Side-chain replacements in a minibinder against flowering-promoting factor 1-like protein 5

Target, from Lolium: MSAGGVWVFKNGTMELDHEAGTTKNALVYVPANETIRSLEMLERRLGSLGWERYYEDLAVVQLHKRDGSIDLISVPRDFSRLRSTHMYDIVVKNRDQFKVVDVPASGSTSSSTN

Starting 66-residue binder: PPLYNIAALFNEFLTILAKIAGKKGKLDLKDISDKKVEKALDELAKEYGDQIKDPVLDYYEFFKNQ

The predicted pose of the binder on its target:
Amino acid sequence: MSAGGVWVFKNGTMELDHEAGTTKNALVYVPANETIRSLEMLERRLGSLGWERYYEDLAVVQLHKRDGSIDLISVPRDFSRLRSTHMYDIVVKNRDQFKVVDVPASGSTSSSTN
Amino acid sequence: PPLYNIAALFNEFLTILAKIAGKKGKLDLKDISDKKVEKALDELAKEYGDQIKDPVLDYYEFFKNQ
């Protein structure tokens, strides 16, 4: 168990993040330009790419691909706990099918009203 | 055959790499020499076996090329 936090990718560098990050991210399924908003959506898209459930419990869902890979995708059962590290894991393992985008803070568009 | 959480191993790899490179919580992957990367991979493989080196390196190369 690492006690020093989690390395997260930010703007071309890896940064050690003790607070689970303050920047919000979203996972986008590229072919449809659709933001993934639930575990059900995520599993449906991964299933179409050949991923299938390997293990699950109350905390985690793990997927594997029957292509001889030694790799797993592990994601929290509770989709609200999905973090950028999980999102980038999905991207690395499914190149060109997903991307991670920054989610702008509320009010990112200029408002002419006061 | 055993399956691995390569994302978790990559996180451990970056901690090792930062120590070897003398960095304290920020890594510019384009500035790290191949020798230091190889040394960090070897150190990680002492714990987990050589089979994880290529997947971890592939993960590293992805981020380096972003």

The site combines a hydrophobic strand surface on the target (Trp7, Phe9, Met14), a helix (Tyr88 to Lys93) followed by Arg95, and a loop (Ser69 to Leu72) near Tyr54 and His64. The binder meets these with its first and third helices and its loops. All structures and binding outcomes here are computed predictions, with no assay behind them. Each design modifies the template, meaning the best binder so far.

1. Scoring Leu27Ala with Gln66Arg suggests much poorer binding than the starting template. Binder loop residue Leu27 packs against target Trp7 and forms a backbone hydrogen bond with Met14, while the binder's terminal Gln66 rests on target Phe9. The variant has no reliable docked arrangement. Shortening leucine plausibly removes hydrophobic support, but the arginine may also contribute.

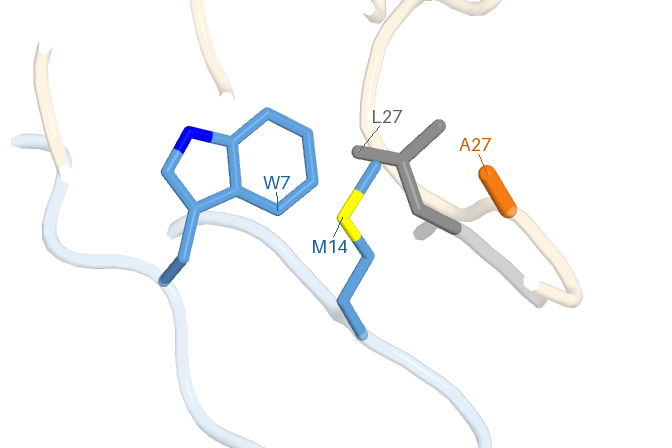
Leu27Ala beside target Trp7 and Met14, with the old side chain gray, the new one orange and target residues blue. The close-ups each come from a single predicted structure, whose polar contacts are dashed; the discussion ignores those that don't recur across predictions.

2. Given Phe10Leu, the model expects diminished binding. Phe10, in the binder's first helix, only grazes target Met14, and leucine makes no persistent contact. The ring may supply useful reach or support the binder's own fold.

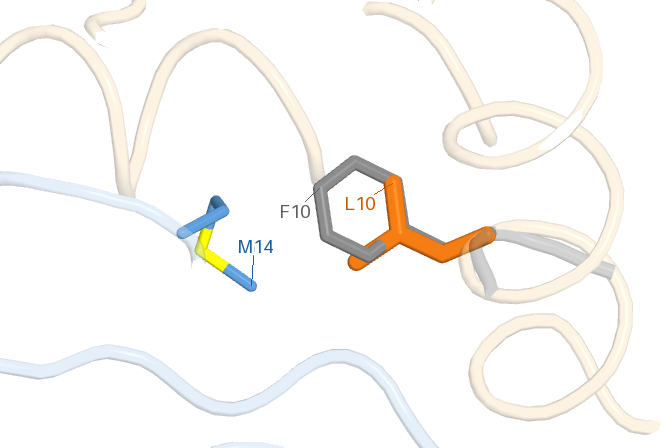
Phe10Leu beside target Met14.

3. With Gln51Lys and Tyr59Glu, binding is predicted to deteriorate. Both lie in the binder's third helix. Position 51 skims target Ile70 before and after. Tyr59 hydrogen-bonds to target Asp89 and packs against it and Val92, whereas glutamate loses those bonds and the Val92 contact and brings like charges together. Repulsion is a plausible cost, which a new contact between binder Asn5 and target Ser74 does not offset.

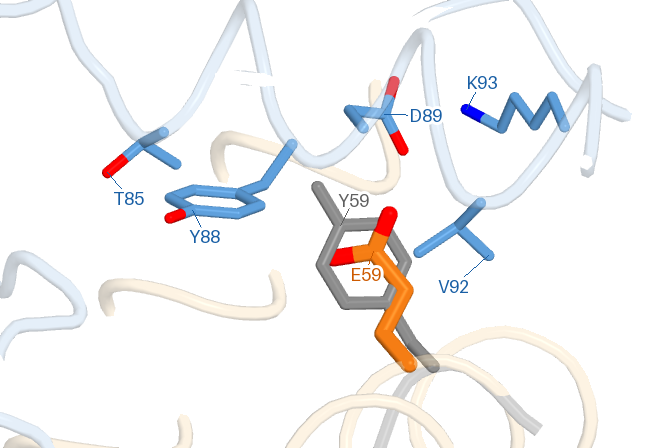
Tyr59Glu with target Tyr88, Asp89 and Val92.

4. The binder with Leu3Ile and Leu27Ala should bind far less avidly than the template. Leu3, in the binder's opening loop, lies against target Tyr54, Ile70 and Leu72, and Leu27 covers target Trp7. No dependable complex emerges. Leu27Ala is shared with design 1, which casts suspicion on it without isolating it.

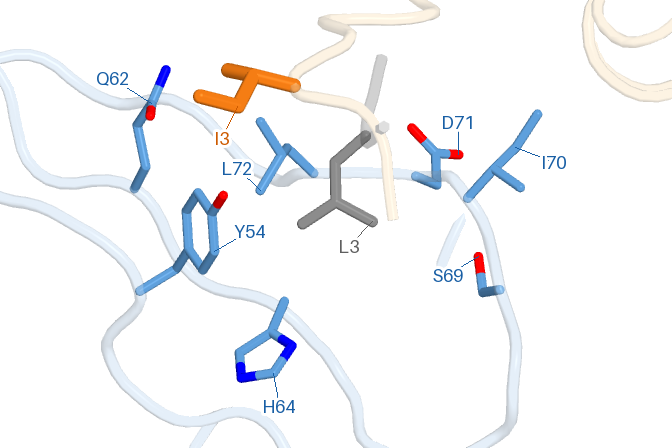
Leu3Ile, overlaid on the earlier design's pose, near target Tyr54, Ile70 and Leu72.

5. Scoring Leu3Lys suggests better binding. Lysine keeps the packing against target Tyr54, Ile70 and Leu72, extends it to His64, and adds hydrogen bonds to His64 and the backbone of Lys65 and Ser69. Its long hydrocarbon stem apparently does leucine's job while its amino group reaches polar partners. This design becomes the template.

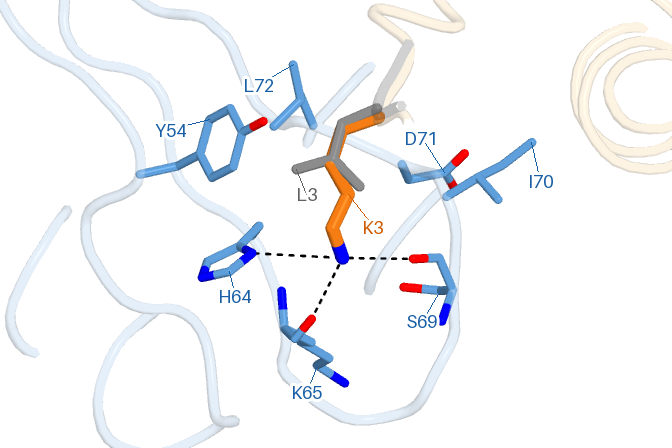
Leu3Lys among target Tyr54, His64, Lys65, Ser69, Ile70 and Leu72.

6. Given Phe63Asp, the model expects sharply diminished binding. From the binder's third helix, Phe63 fits against target Phe9, Met14 and Tyr88. With aspartate, the binder's placement becomes uncertain. A short, charged side chain probably cannot fill this hydrophobic patch and is costly to strip of water.

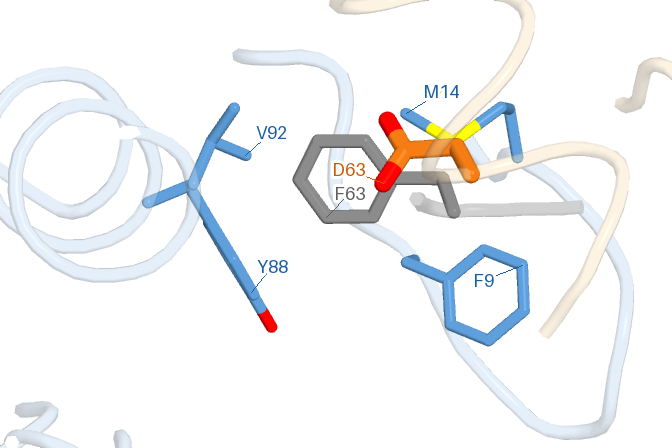
Phe63Asp with target Phe9, Met14, Tyr88 and Val92.

7. With Tyr4Trp and Asn5Ser, binding is predicted to deteriorate greatly. In the binder's opening loop, tryptophan preserves Tyr4's backbone hydrogen bonds to target Ile70 and Leu72 and its packing on Ile70. Serine still brushes target Leu72 but no longer Ser74. Binder Lys3 loses its bond to target Lys65, and binder Pro55 leaves target Ile70. These modest shifts do not readily explain so large a decline.

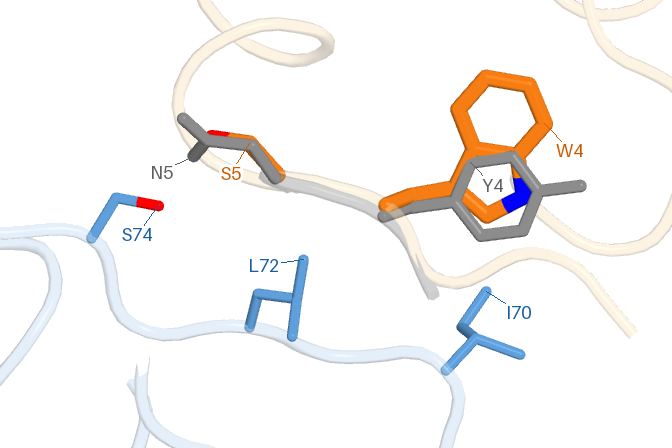
Tyr4Trp and Asn5Ser near target Ile70, Leu72 and Ser74.

8. The binder with Ile6Tyr and Ala7Thr should bind much less avidly than the template. Early in the binder's first helix, Ile6 lightly touches target Asp71 and Lys93, and Ala7 sits against Asp89. The variant yields no trustworthy pose. Both replacements add bulk, so crowding is possible, and threonine also suits a helix less well than alanine.

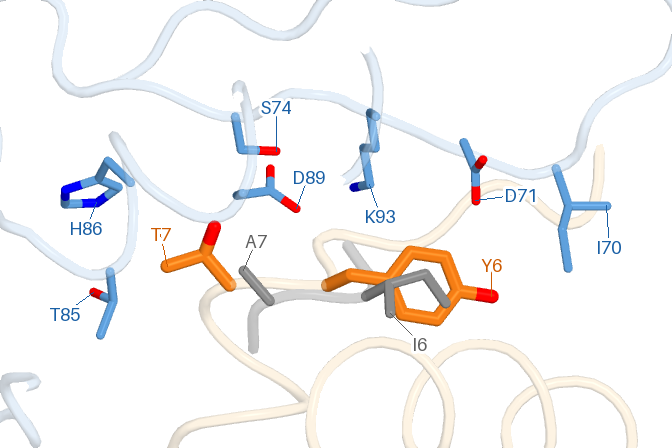
Ile6Tyr and Ala7Thr near target Asp71, Asp89 and Lys93.

9. Scoring Tyr4Ile with Ile52Val suggests poorer binding. Binder position 4 keeps its backbone bonds to target Ile70 and Leu72 but stops packing on Ile70. In the binder's third helix, position 52 loses its marginal contact with that residue, and Pro55 also disengages. Thinner coverage of target Ile70 may account for the decline.

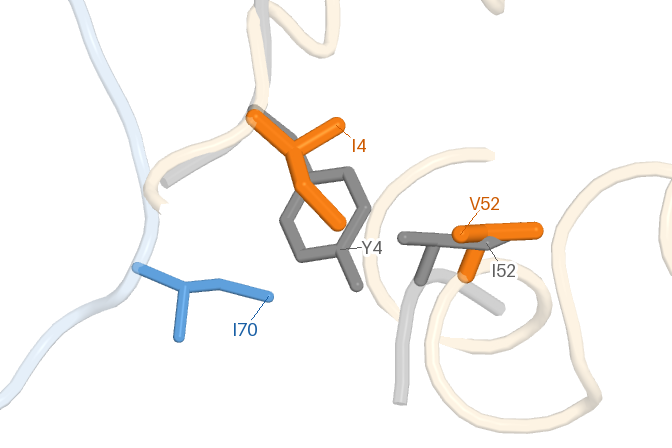
Tyr4Ile and Ile52Val around target Ile70.

10. Given Tyr59Lys, the model expects diminished binding. Lysine forms a salt bridge with target Asp89 and still contacts Val92, but gives up tyrosine's packing against Asp89. Since designs with either charge at binder position 59 fare worse, a rigid ring bearing a hydroxyl seems more valuable here than charge complementarity.

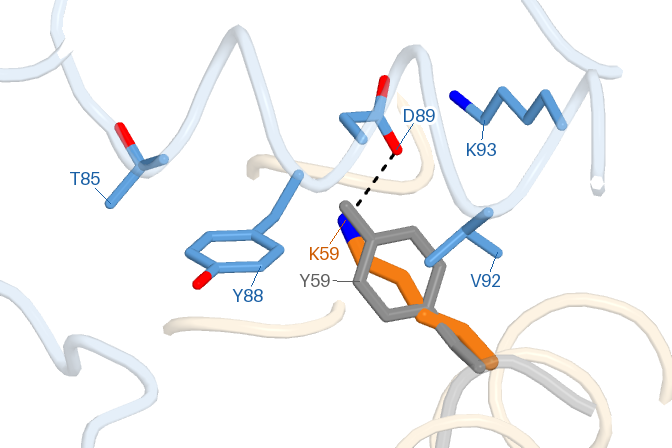
Tyr59Lys with target Tyr88, Asp89 and Val92.

11. With Leu27Val and Ile52Ala, binding is predicted to fall steeply. Valine retains the packing on target Trp7 and the backbone bond to Met14. Alanine loses the faint contact with target Ile70, and binder Lys3 loses its hydrogen bond to target His64. The contacts only partly explain the drop; the smaller side chains may also loosen the binder's internal packing.

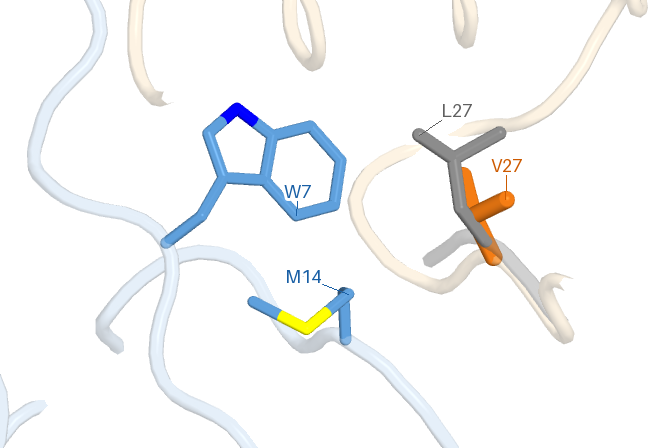
Leu27Val beside target Trp7 and Met14.

12. The binder with Lys3Leu and Pro55Glu should bind less avidly than the template. Leucine keeps the packing at binder position 3 but forfeits the hydrogen bonds to target His64, Lys65 and Ser69, reversing design 5. Glutamate, in the third helix, contacts target Ile70 as proline does, but places a negative charge near Asp71, possibly a further penalty.

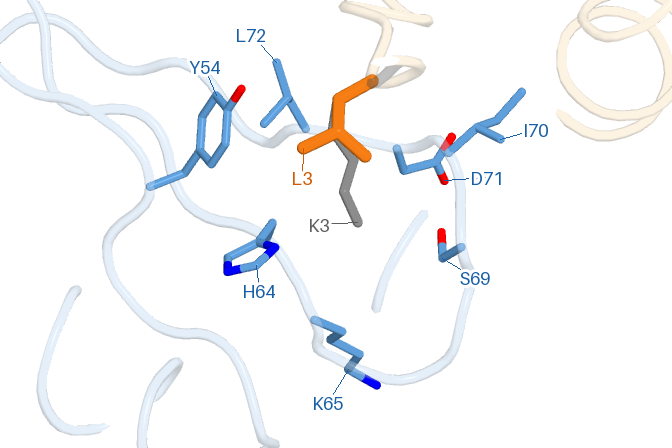
Lys3Leu among target Tyr54, His64, Lys65, Ser69, Ile70 and Leu72.

13. Scoring Ile6Leu with Tyr59Gln suggests much poorer binding. In the template, Ile6 is a peripheral neighbor of target Asp71 and Lys93, while Tyr59 engages Asp89 and Val92. The variant cannot be placed with confidence. Loss of the tyrosine ring fits designs 3 and 10, although a contribution from leucine cannot be excluded.

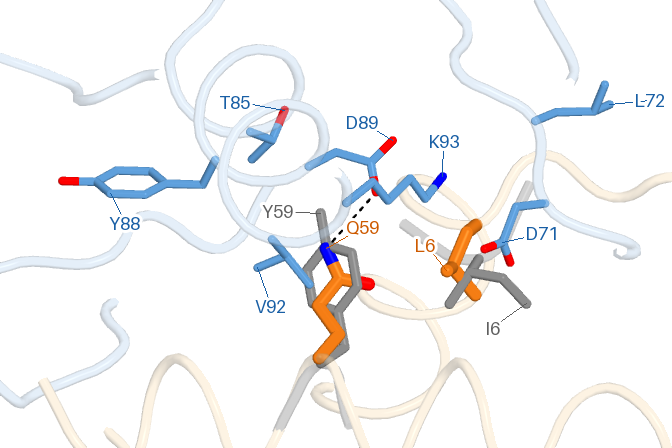
Ile6Leu and Tyr59Gln near target Asp71, Asp89, Val92 and Lys93.

14. Given Gln51Phe and Phe62Trp, the model expects improved binding. Both sit in the binder's third helix. Phenylalanine packs against target Ile70, which glutamine only skims, and tryptophan adds target Tyr88 to the existing contacts with Val91, Val92 and Arg95. Binder Ile6 gains a backbone hydrogen bond to target Asp71, while binder Pro55 loses contact with Ile70. Broader hydrophobic coverage is a likely cause, though neither replacement can be credited alone. Both pass into the new template.

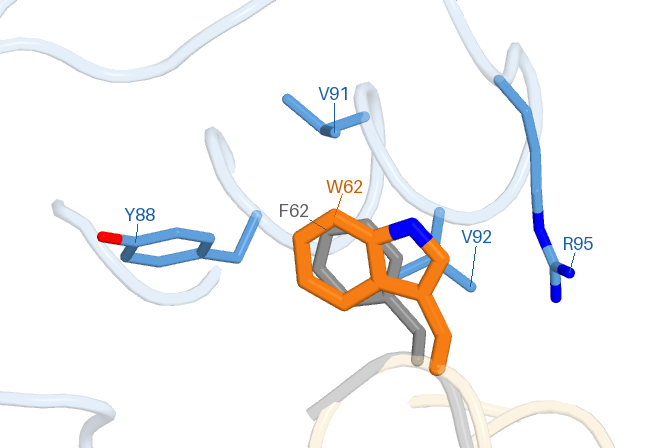
Phe62Trp with target Tyr88, Val91, Val92 and Arg95.

15. With Ile6Tyr and Gly25Met, binding is predicted to deteriorate severely. Binder Ile6 now packs and hydrogen-bonds with target Asp71, and binder loop residue Gly25 forms a backbone bond with target Leu16. No convincing complex is obtained. Tyrosine may crowd the interface, as suspected in design 8, or the loop may need glycine's conformational freedom.

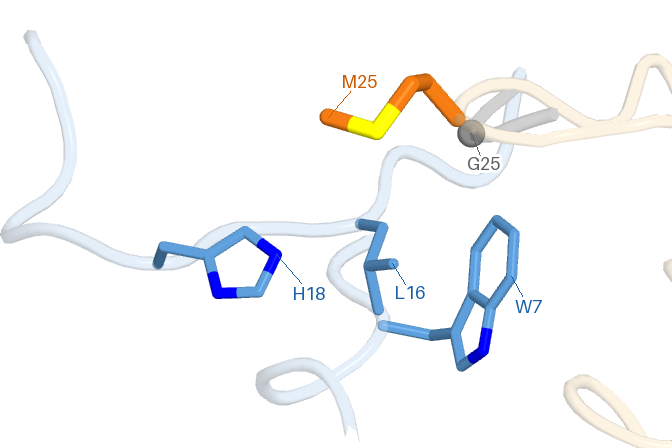
Gly25Met near target Trp7, Leu16 and His18.

16. The binder with Lys3Pro and Tyr59Gln should bind far less avidly than the template. Its docking is unresolved. Proline lacks the reach and amino group with which Lys3 bonds to target His64 and Ser69, and glutamine lacks the ring that lies against target Asp89 and Val92. Either loss could matter.

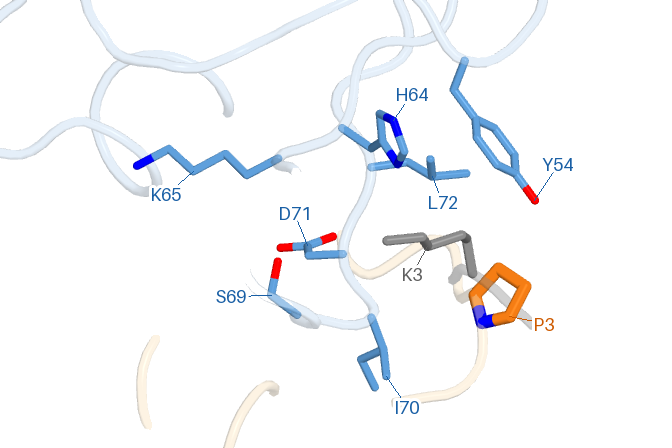
Lys3Pro, overlaid on the earlier design's pose, near target Tyr54, His64, Ser69 and Ile70.

17. Scoring Phe10Val suggests poorer binding. In this template Phe10 packs against target Met14, whereas valine makes no lasting contact. Together with design 2, this implies that smaller aliphatic side chains fall short of the target here.

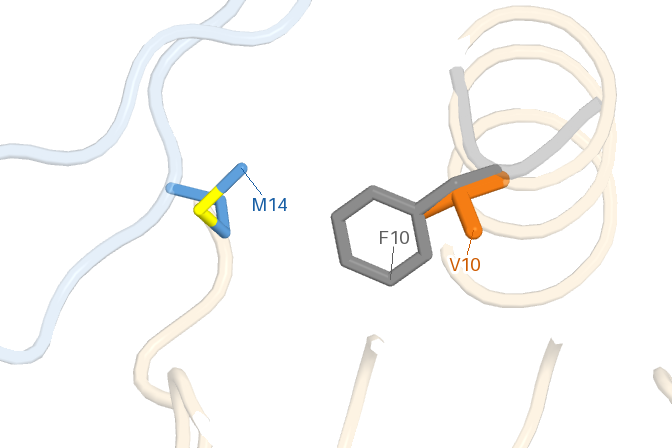
Phe10Val beside target Met14.

The best binder overall is design 14, carrying Leu3Lys, Gln51Phe and Phe62Trp. It has a confidently modelled interface and is predicted to bind far better than the starting design.

Final binder: PPKYNIAALFNEFLTILAKIAGKKGKLDLKDISDKKVEKALDELAKEYGDFIKDPVLDYYEWFKNQ

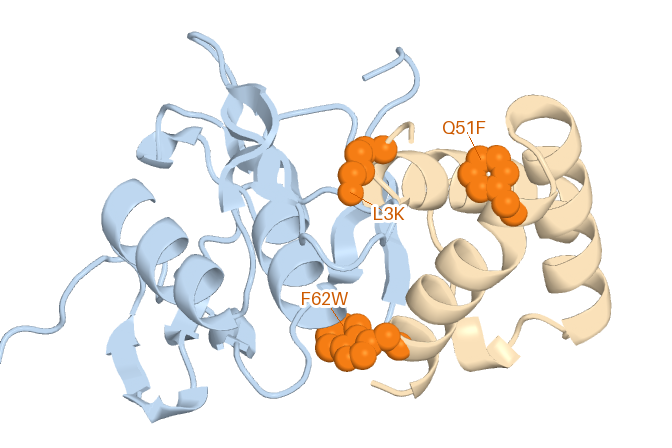
The final complex, with the target pale blue, the binder pale orange and side chains that differ from the start as orange spheres.

For this target, the predictions favor broad hydrophobic coverage supported by well-placed hydrogen bonds. Binder position 3 benefits from lysine, which packs by target Tyr54, Ile70 and Leu72 while bonding to His64 and Ser69. Aromatic side chains suit several binder positions: Phe10 against target Met14, Tyr59 against Asp89 and Val92, and Phe63 against Phe9, Met14 and Tyr88. Binder Phe51 and Trp62 are favored as a pair, covering target Ile70 and the surface from Tyr88 to Arg95.

The best design also retains backbone bonds from binder Tyr4, Gly25 and Leu27, a salt bridge from binder Asp58 to target Arg95, and the packing of binder Leu14, Ala18 and Leu27 around target Trp7. The predictions argue most directly against smaller aliphatic residues at binder position 10, lysine at 59 and aspartate at 63. Paired replacements add more tentative cautions against shrinking Leu27 or Ile52, replacing Tyr4 or Gly25, enlarging positions 6 and 7, and placing acidic side chains near target Asp71 or Asp89.